Biochemist: The target is ribosome-recycling factor from Legionella pneumophila.

Target sequence: MINEIKQDSEKRMKKTIEALHTDMSKIRTGRANASLLDHVMVDYYGSPTPLSQVANITTSDSRTILVTPWEKSMVAAIEKAILNSDLGLNPATAGTAIRVPMPPLTEERRKELIKVVRHEGEQGRVSIRNIRRDANNQLKELVKEKAISEDDERRAAEAIQKLTDRYISEVDAVLAEKEKDLMEI

Starting minibinder: MSKEEFLAEYAPYAGGRGDPEAYELLEEAYRRAREGGGDLDDDEFEQRFEEEFLEIWRESLRQ

Modelled complex:
């Protein structure tokens, strides 16, 4: 009974962290991400072909996507496809690779996104605290039903609070990492 | 616990150091939660405050 409440609480708190990570991934930073090019189509011998099928797409550093064509003859077609993709990207070829530097966020946009990130983080903390409140209410009901003692309730509530503190710290860590990414131009 | 002590627990989350707009949101949320009733225990008050705070904050992000 008490162990089930603790295990369910931790499971729900882990899901909150997973949802937070998902929400953070939707917020674009100035960091290079190969997935930005997922929808780019290249003319491959007259046939529209996804860029990922004609090139290796990686990052060379935090602000630059590196596109390495499988065939050197495809460099011009790939550059043209990226340029025409309406992503605001300006590819530049260096040797056998195509460098795609990320445009910086404006200061105004960066400040706006930081506020969004912090709001999402507070939603996560509130969710974790609600899970603690639900667990504590379940413990109170077990005492009323005489299924556990008041001493059992007190010890379980302390364990739930420690669990809560751990996952609150995890939210803080996720936010700190995202804010750091947003501060890098 | 006093209002000041309660809000201090949330101040780092609301925008942090030196953001008077964030603190105004905290104070408004506190006021709304207190108007909702004097019969709330600490957990119920905390939950109502958090609901008000997130609502006010969400509205402040509209552009």
């Amino acid at each position: 009974m008490i162990n089930e409440i603790k295990q369910d609480s931790e499971k729900r708190m882990k899901k909150t962290i997973e949802a937070l990570h998902t929400d953070m991934s939707k917020i674009r930073t100035g960091r290079a991400n190969a997935s930005l090019l997922d929808h780019v189509m290249v003319d491959y011998y007259g046939s529209p072909t996804p860029l990922s099928q004609v090139a290796n797409i990686t990052t060379s550093d935090s602000r630059t996507i590196l596109v390495t064509p499988w065939e050197k003859s495809m460099v011009a077609a790939i550059e043209k496809a990226i340029l025409n993709s309406d992503l605001g990207l300006n590819p530049a070829t260096a040797g056998t690779a195509i460098r795609v530097p990320m445009p910086p966020l404006t200061e105004e946009r960066r400040k706006e996104l930081i506020k969004v990130v912090r709001h999402e983080g507070e939603q996560g903390r509130v969710s974790i605290r609600n899970i603690r409140r639900d667990a504590n209410n379940q413990l109170k009901e077990l005492v009323k039903e005489k299924a556990i003692s008041e001493d059992d309730e007190r010890r379980a509530a302390e364990a739930i609070q420690k669990l809560t503190d751990r996952y609150i710290s995890e939210v803080d860590a996720v936010l700190a990492e995202k804010e750091k990414d947003l501060m890098e131009i | 616990m006093s209002k000041e002590e309660f809000l201090a627990e949330y101040a780092p989350y609301a925008g942090g150091r030196g953001d008077p707009e964030a603190y105004e949101l905290l104070e408004e949320a506190y006021r709304r939660a207190r108007e909702g009733g004097g019969d709330l225990d600490d957990d119920e008050f905390e939950q109502r405050f958090e609901e008000e705070f997130l609502e006010i904050w969400r509205e402040s992000l509209r552009q």

Structural biologist: All structures and outcomes here are computed from models of the interface, not measured.

Biochemist: What does the first trial, Gln47Glu/Glu50Asp/Arg58Glu, do to the binder?

Structural biologist: It ranks about the same, so the starting design remains the baseline. The shorter Asp50 keeps the salt bridges to target Arg129 and Arg133 but sits near the like-charged Glu122. Binder positions 47 and 58 still touch target Arg133 and His119, respectively.

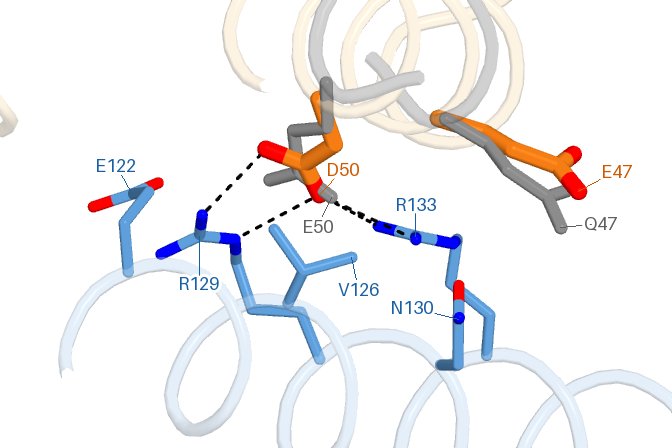
Glu50Asp and Gln47Glu, with old side chains gray, new ones orange, and target residues including Glu122, Arg129 and Arg133 blue. Here and below, any dashes link polar atoms that lie close in one sampled model; only those that persist from model to model count as bonds in the text.

Biochemist: And Tyr13Met/Asp43Glu/Arg58Thr?

Structural biologist: Predicted binding is essentially unchanged. Glu43 gains salt bridges to target Arg132 and Arg133, and Thr58 hydrogen-bonds to target His119. Losses may offset this: Met13 lacks tyrosine's contact with target Glu122, and binder Leu54 loses its backbone hydrogen bond to His119.

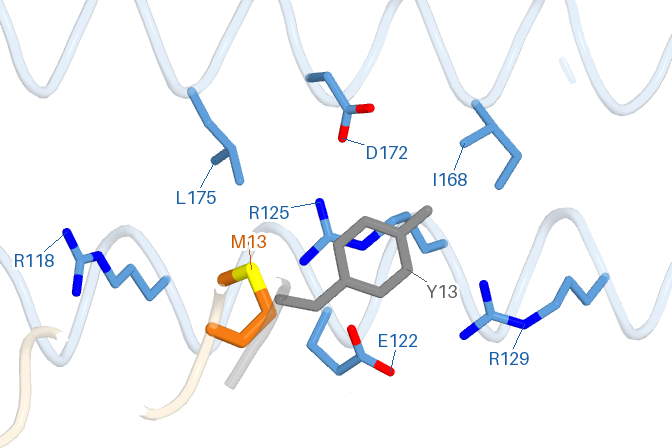
Tyr13Met, with target residues including Glu122 and Arg125.

Biochemist: What about Tyr13Arg/Glu50Asp/Trp57Glu?

Structural biologist: That is a large predicted gain, and it becomes the baseline. Trp57 lies against target Arg118, His119 and Glu122, whereas Glu57 hydrogen-bonds to His119. Arg13 trades tyrosine's packing for a backbone hydrogen bond with target Arg125, and Asp50 keeps the salt bridges. An acid at 57 plausibly suits this largely basic surface, but no single edit can take the credit.

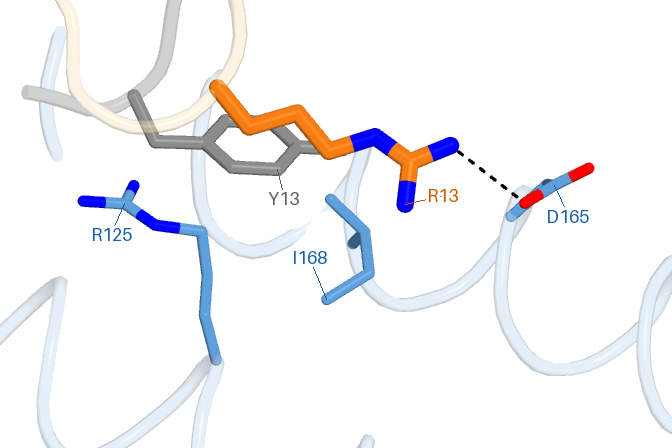
Tyr13Arg, with the old binder laid onto the new pose, beside target Arg125, Asp165 and Ile168.

Biochemist: How does Leu25Phe/Asp42Phe/Ile56Phe fare?

Structural biologist: It ranks worse. None of these positions holds a steady target contact before or after, so the effect may be indirect. Binder Arg13 loses its hydrogen bond with target Arg125, and their positive charges now lie close together.

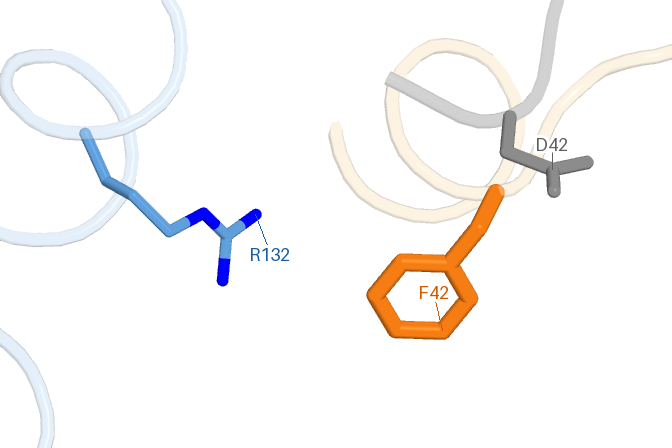
Asp42Phe, shown with target Arg132.

Biochemist: And Tyr10Gln/Asp50Ile/Arg58Leu?

Structural biologist: This is predicted to impair binding severely. The binder has no reliable placement, so its new contacts cannot be read. Isoleucine cannot form Asp50's salt bridges to target Arg129 and Arg133, a likely cost, while binder Tyr10 and Arg58 only graze the target in the baseline.

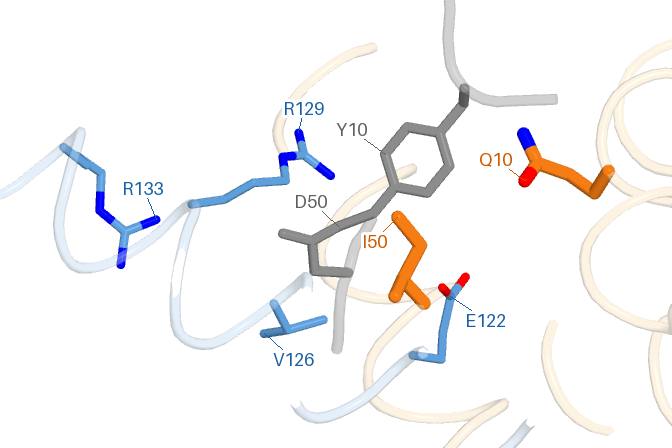
Asp50Ile and Tyr10Gln, with target Glu122, Val126, Arg129 and Arg133.

Biochemist: What happens with Tyr10Gln/Arg13Asn/Arg58Glu?

Structural biologist: It ranks level with the baseline, which stays. Asn13 hydrogen-bonds to target Glu122 in place of Arg13's bond to target Arg125, Glu58 rests against target His119, and Gln10 remains peripheral. Arg13 thus seems replaceable, and Gln10 alone probably does not explain the previous trial.

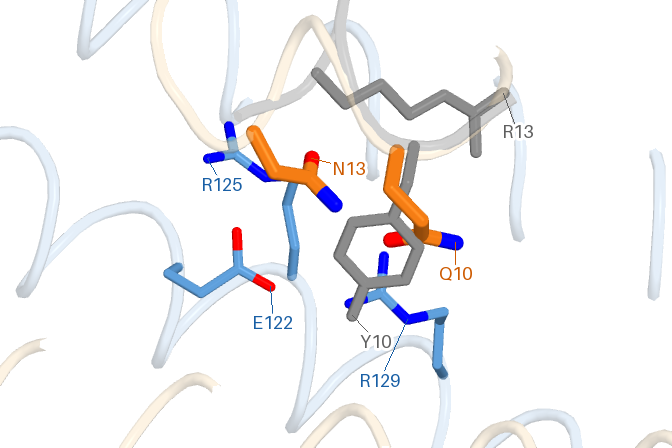
Arg13Asn and Tyr10Gln, with the old binder laid onto the new pose, near target Glu122, Arg125 and Arg129.

Biochemist: And Glu46Gln/Leu54Ser/Ser60Asp?

Structural biologist: A large predicted loss follows, with no dependable bound arrangement. In the baseline, binder Leu54 nestles among target His119, Glu122, Gln123 and Val126, and binder Glu46 pairs with target Arg132 and Arg133. Serine removes hydrophobic bulk and glutamine removes charge, so either could be responsible.

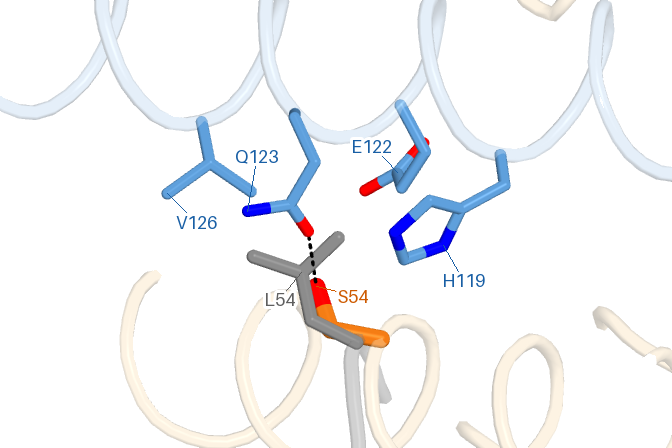
Leu54Ser, with target His119, Glu122, Gln123 and Val126.

Biochemist: What of Glu46Asp/Gln47Phe/Leu61Phe?

Structural biologist: It ranks far worse, and the binder's position is uncertain. Asp46 keeps the charge but has less reach. Phenylalanine may fit poorly where Gln47 meets target Arg133, or where Leu61 lies against target Lys115, Val116 and His119. The trial cannot separate these possibilities.

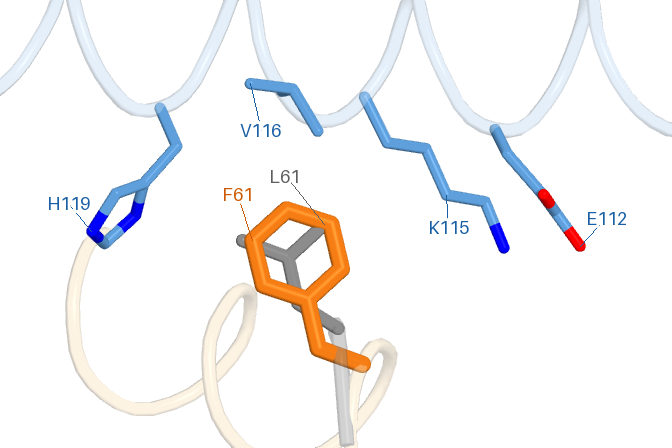
Leu61Phe, with target Glu112, Lys115, Val116 and His119.

Biochemist: How about Arg13Phe/Leu54Arg/Glu57Trp?

Structural biologist: Binding is predicted to suffer greatly, and no convincing complex emerges. Trp57 gives up glutamate's hydrogen bond to target His119, though the starting design docks with tryptophan there. I suspect Arg54 more, since it brings a long, charged chain to leucine's place beside target Val126.

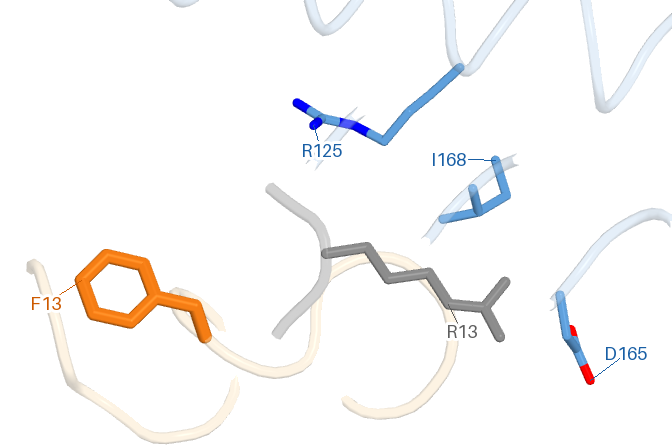
Arg13Phe, with the variant laid onto the earlier design's pose, near target Arg125, Asp165 and Ile168.

Biochemist: And Tyr10Gln/Glu46Tyr/Leu54Asn?

Structural biologist: This also ranks far worse, without a trustworthy pose. Tyr46 offers no negative charge to target Arg132 and Arg133, and Asn54 is polar where leucine supplies nonpolar packing. Either change could account for it.

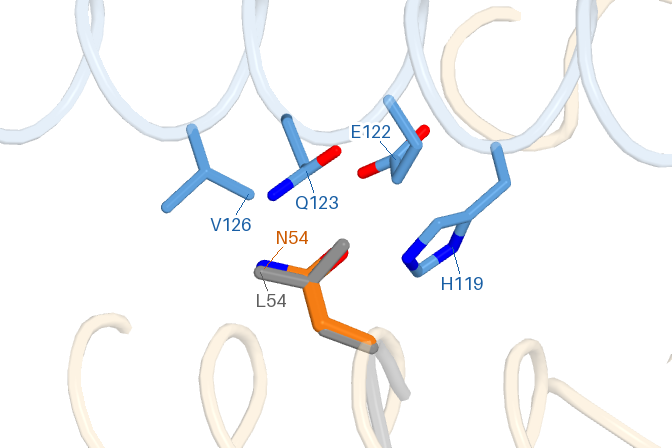
Leu54Asn, with the variant laid onto the earlier design's pose, amid target His119, Glu122, Gln123 and Val126.

Biochemist: What does Ala14Trp/Leu54Ser/Leu61Val do?

Structural biologist: It brings a large predicted loss and leaves the docking unresolved. Both leucines shrink, presumably weakening the packing along the target helix from Lys115 to Val126. Binder Ala14 has no steady contact to lose, but tryptophan's bulk could also interfere.

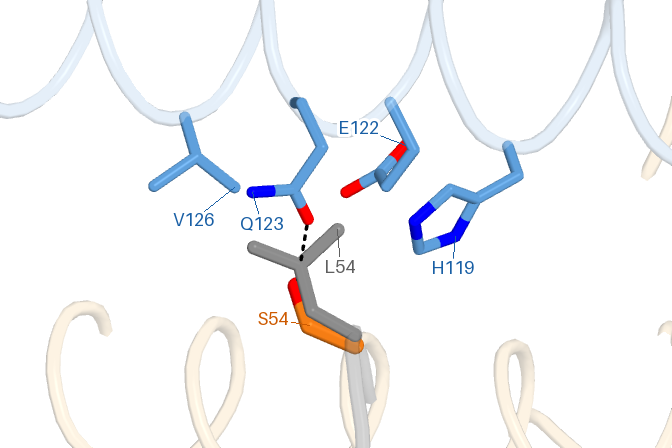
Leu54Ser, beside target His119, Glu122, Gln123 and Val126.

Biochemist: And Ala14Tyr/Ala33Ile/Phe53His?

Structural biologist: These edits are predicted to improve binding, and all join the baseline. Tyr14 reaches target Glu122, touching it and forming a hydrogen bond. His53 keeps phenylalanine's contact with that glutamate and adds a hydrogen bond, while Ile33 stays off the interface. Binder Asp19 also gains a salt bridge to target Arg118, though binder Arg13 loses its bond to target Arg125. Polar rings seem to suit Glu122, but their separate contributions are unknown.

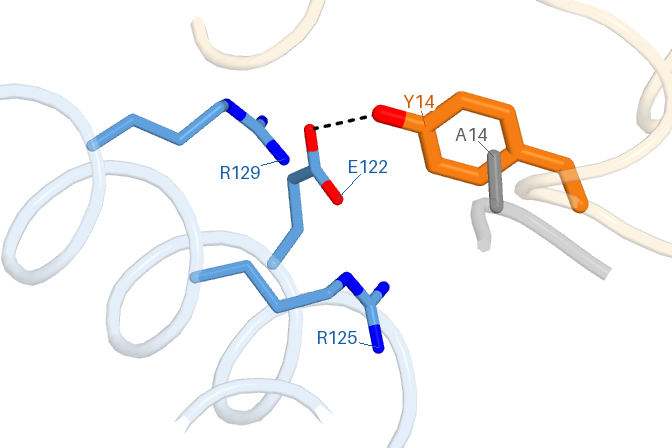
Ala14Tyr, with target Glu122, Arg125 and Arg129.

Biochemist: How does Glu46Tyr/His53Asn/Arg58Leu compare?

Structural biologist: It ranks far worse than the new baseline, and the binder cannot be placed reliably. Leu54 is intact this time, so losing Glu46's salt bridges to target Arg132 and Arg133 is a plausible cause. Asn53 may contribute, as may Leu58, which also appears in an earlier large loss.

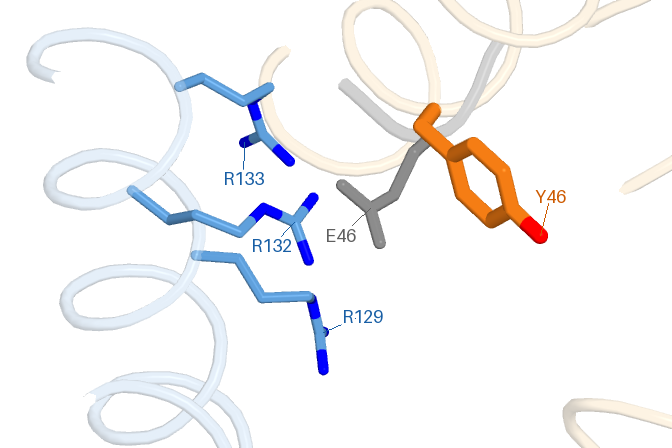
Glu46Tyr, with the variant laid onto the earlier design's pose, near target Arg129, Arg132 and Arg133.

Biochemist: What about Arg17Leu/His53Phe/Glu57Trp?

Structural biologist: That is a predicted loss. Phe53 and Trp57 still touch the target, but the hydrogen bonds from these positions to its Glu122 and His119 disappear, as does binder Asp19's salt bridge. Loop position 17 has no steady contact either way. This suggests that polar partners serve here better than aromatic bulk alone.

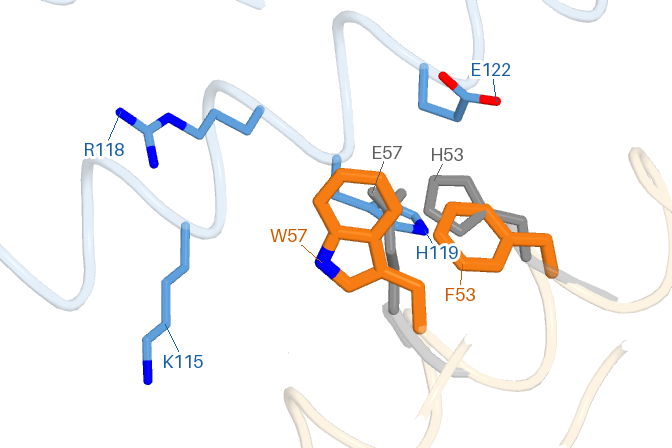
Glu57Trp and His53Phe, with target Lys115, Arg118, His119 and Glu122.

Biochemist: And Leu25Phe/Gln47Glu/His53Met?

Structural biologist: It ranks worse. Met53 loses histidine's hydrogen bond and packing with target Glu122, while Glu47 touches target Arg133 as glutamine does. Position 53 is the visible suspect, but Phe25, though off the interface, accompanies a predicted loss both times it appears.

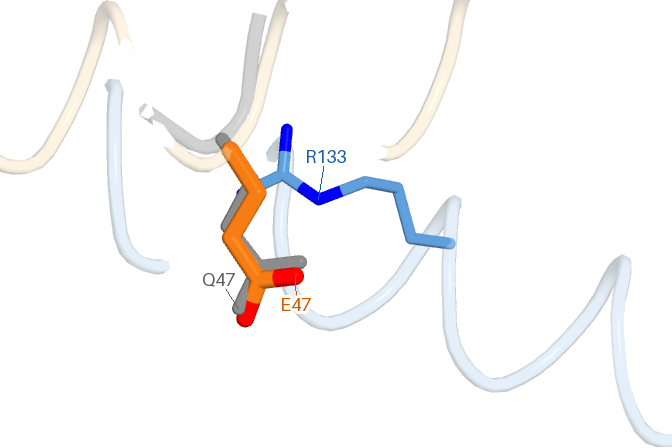
Gln47Glu, beside target Arg133.

Biochemist: What happens with Glu46Gln/Phe49Lys/Leu54His?

Structural biologist: It is predicted to impair binding sharply, with no credible pose. The binder loses the charge facing target Arg132 and Arg133 and the leucine against target Val126. Its Phe49 only brushes target Glu122, so lysine there might instead disturb the binder's own fold.

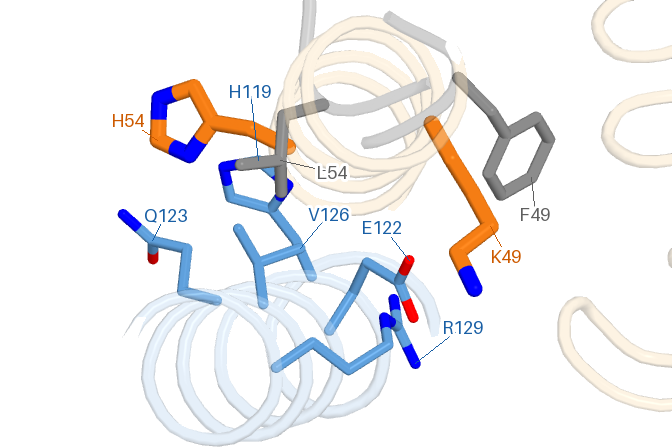
Leu54His and Phe49Lys, with the variant laid onto the earlier design's pose, near target His119, Glu122, Gln123, Val126 and Arg129.

Biochemist: Which design is best overall?

Structural biologist: The one combining Tyr13Arg/Glu50Asp/Trp57Glu with Ala14Tyr/Ala33Ile/Phe53His. It ranks far better than the start, with a confidently predicted interface.

Final sequence: MSKEEFLAEYAPRYGGRGDPEAYELLEEAYRRIREGGGDLDDDEFEQRFDEEHLEIERESLRQ

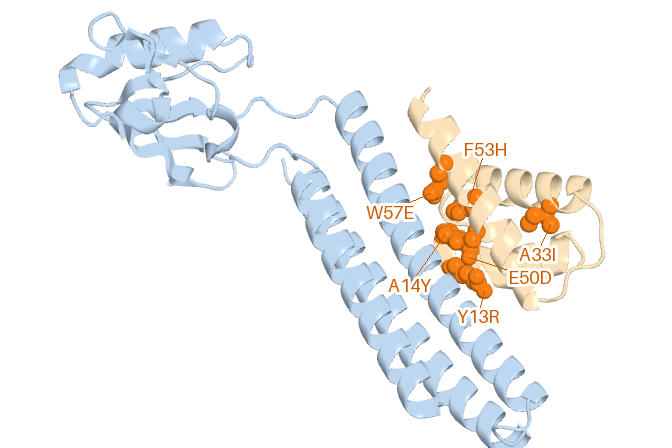
The final complex, with the target pale blue, the binder pale orange and side chains that differ from the start as orange spheres.

Biochemist: So what does this target want from a binder?

Structural biologist: The predictions favor a third helix that combines acids with leucines. Binder Glu46 and Asp50, helped by Asp43, meet the target's cluster of Arg129, Arg132 and Arg133, while binder Leu54 and Leu61 cover the stretch from target Lys115 to Val126. Around them, hydrogen-bonding side chains are favored: Tyr14 and His53 for target Glu122, and Glu57 for target His119. Binder loop residue Asp19 adds an acid for target Arg118.

The predictions argue against nonpolar replacements at binder positions 50 and 53, tryptophan at 57, and above all changes to Glu46 or Leu54. Every trial altering either of those, or Leu61, ranks far worse, although the edits always come in groups, so each residue's share remains an inference.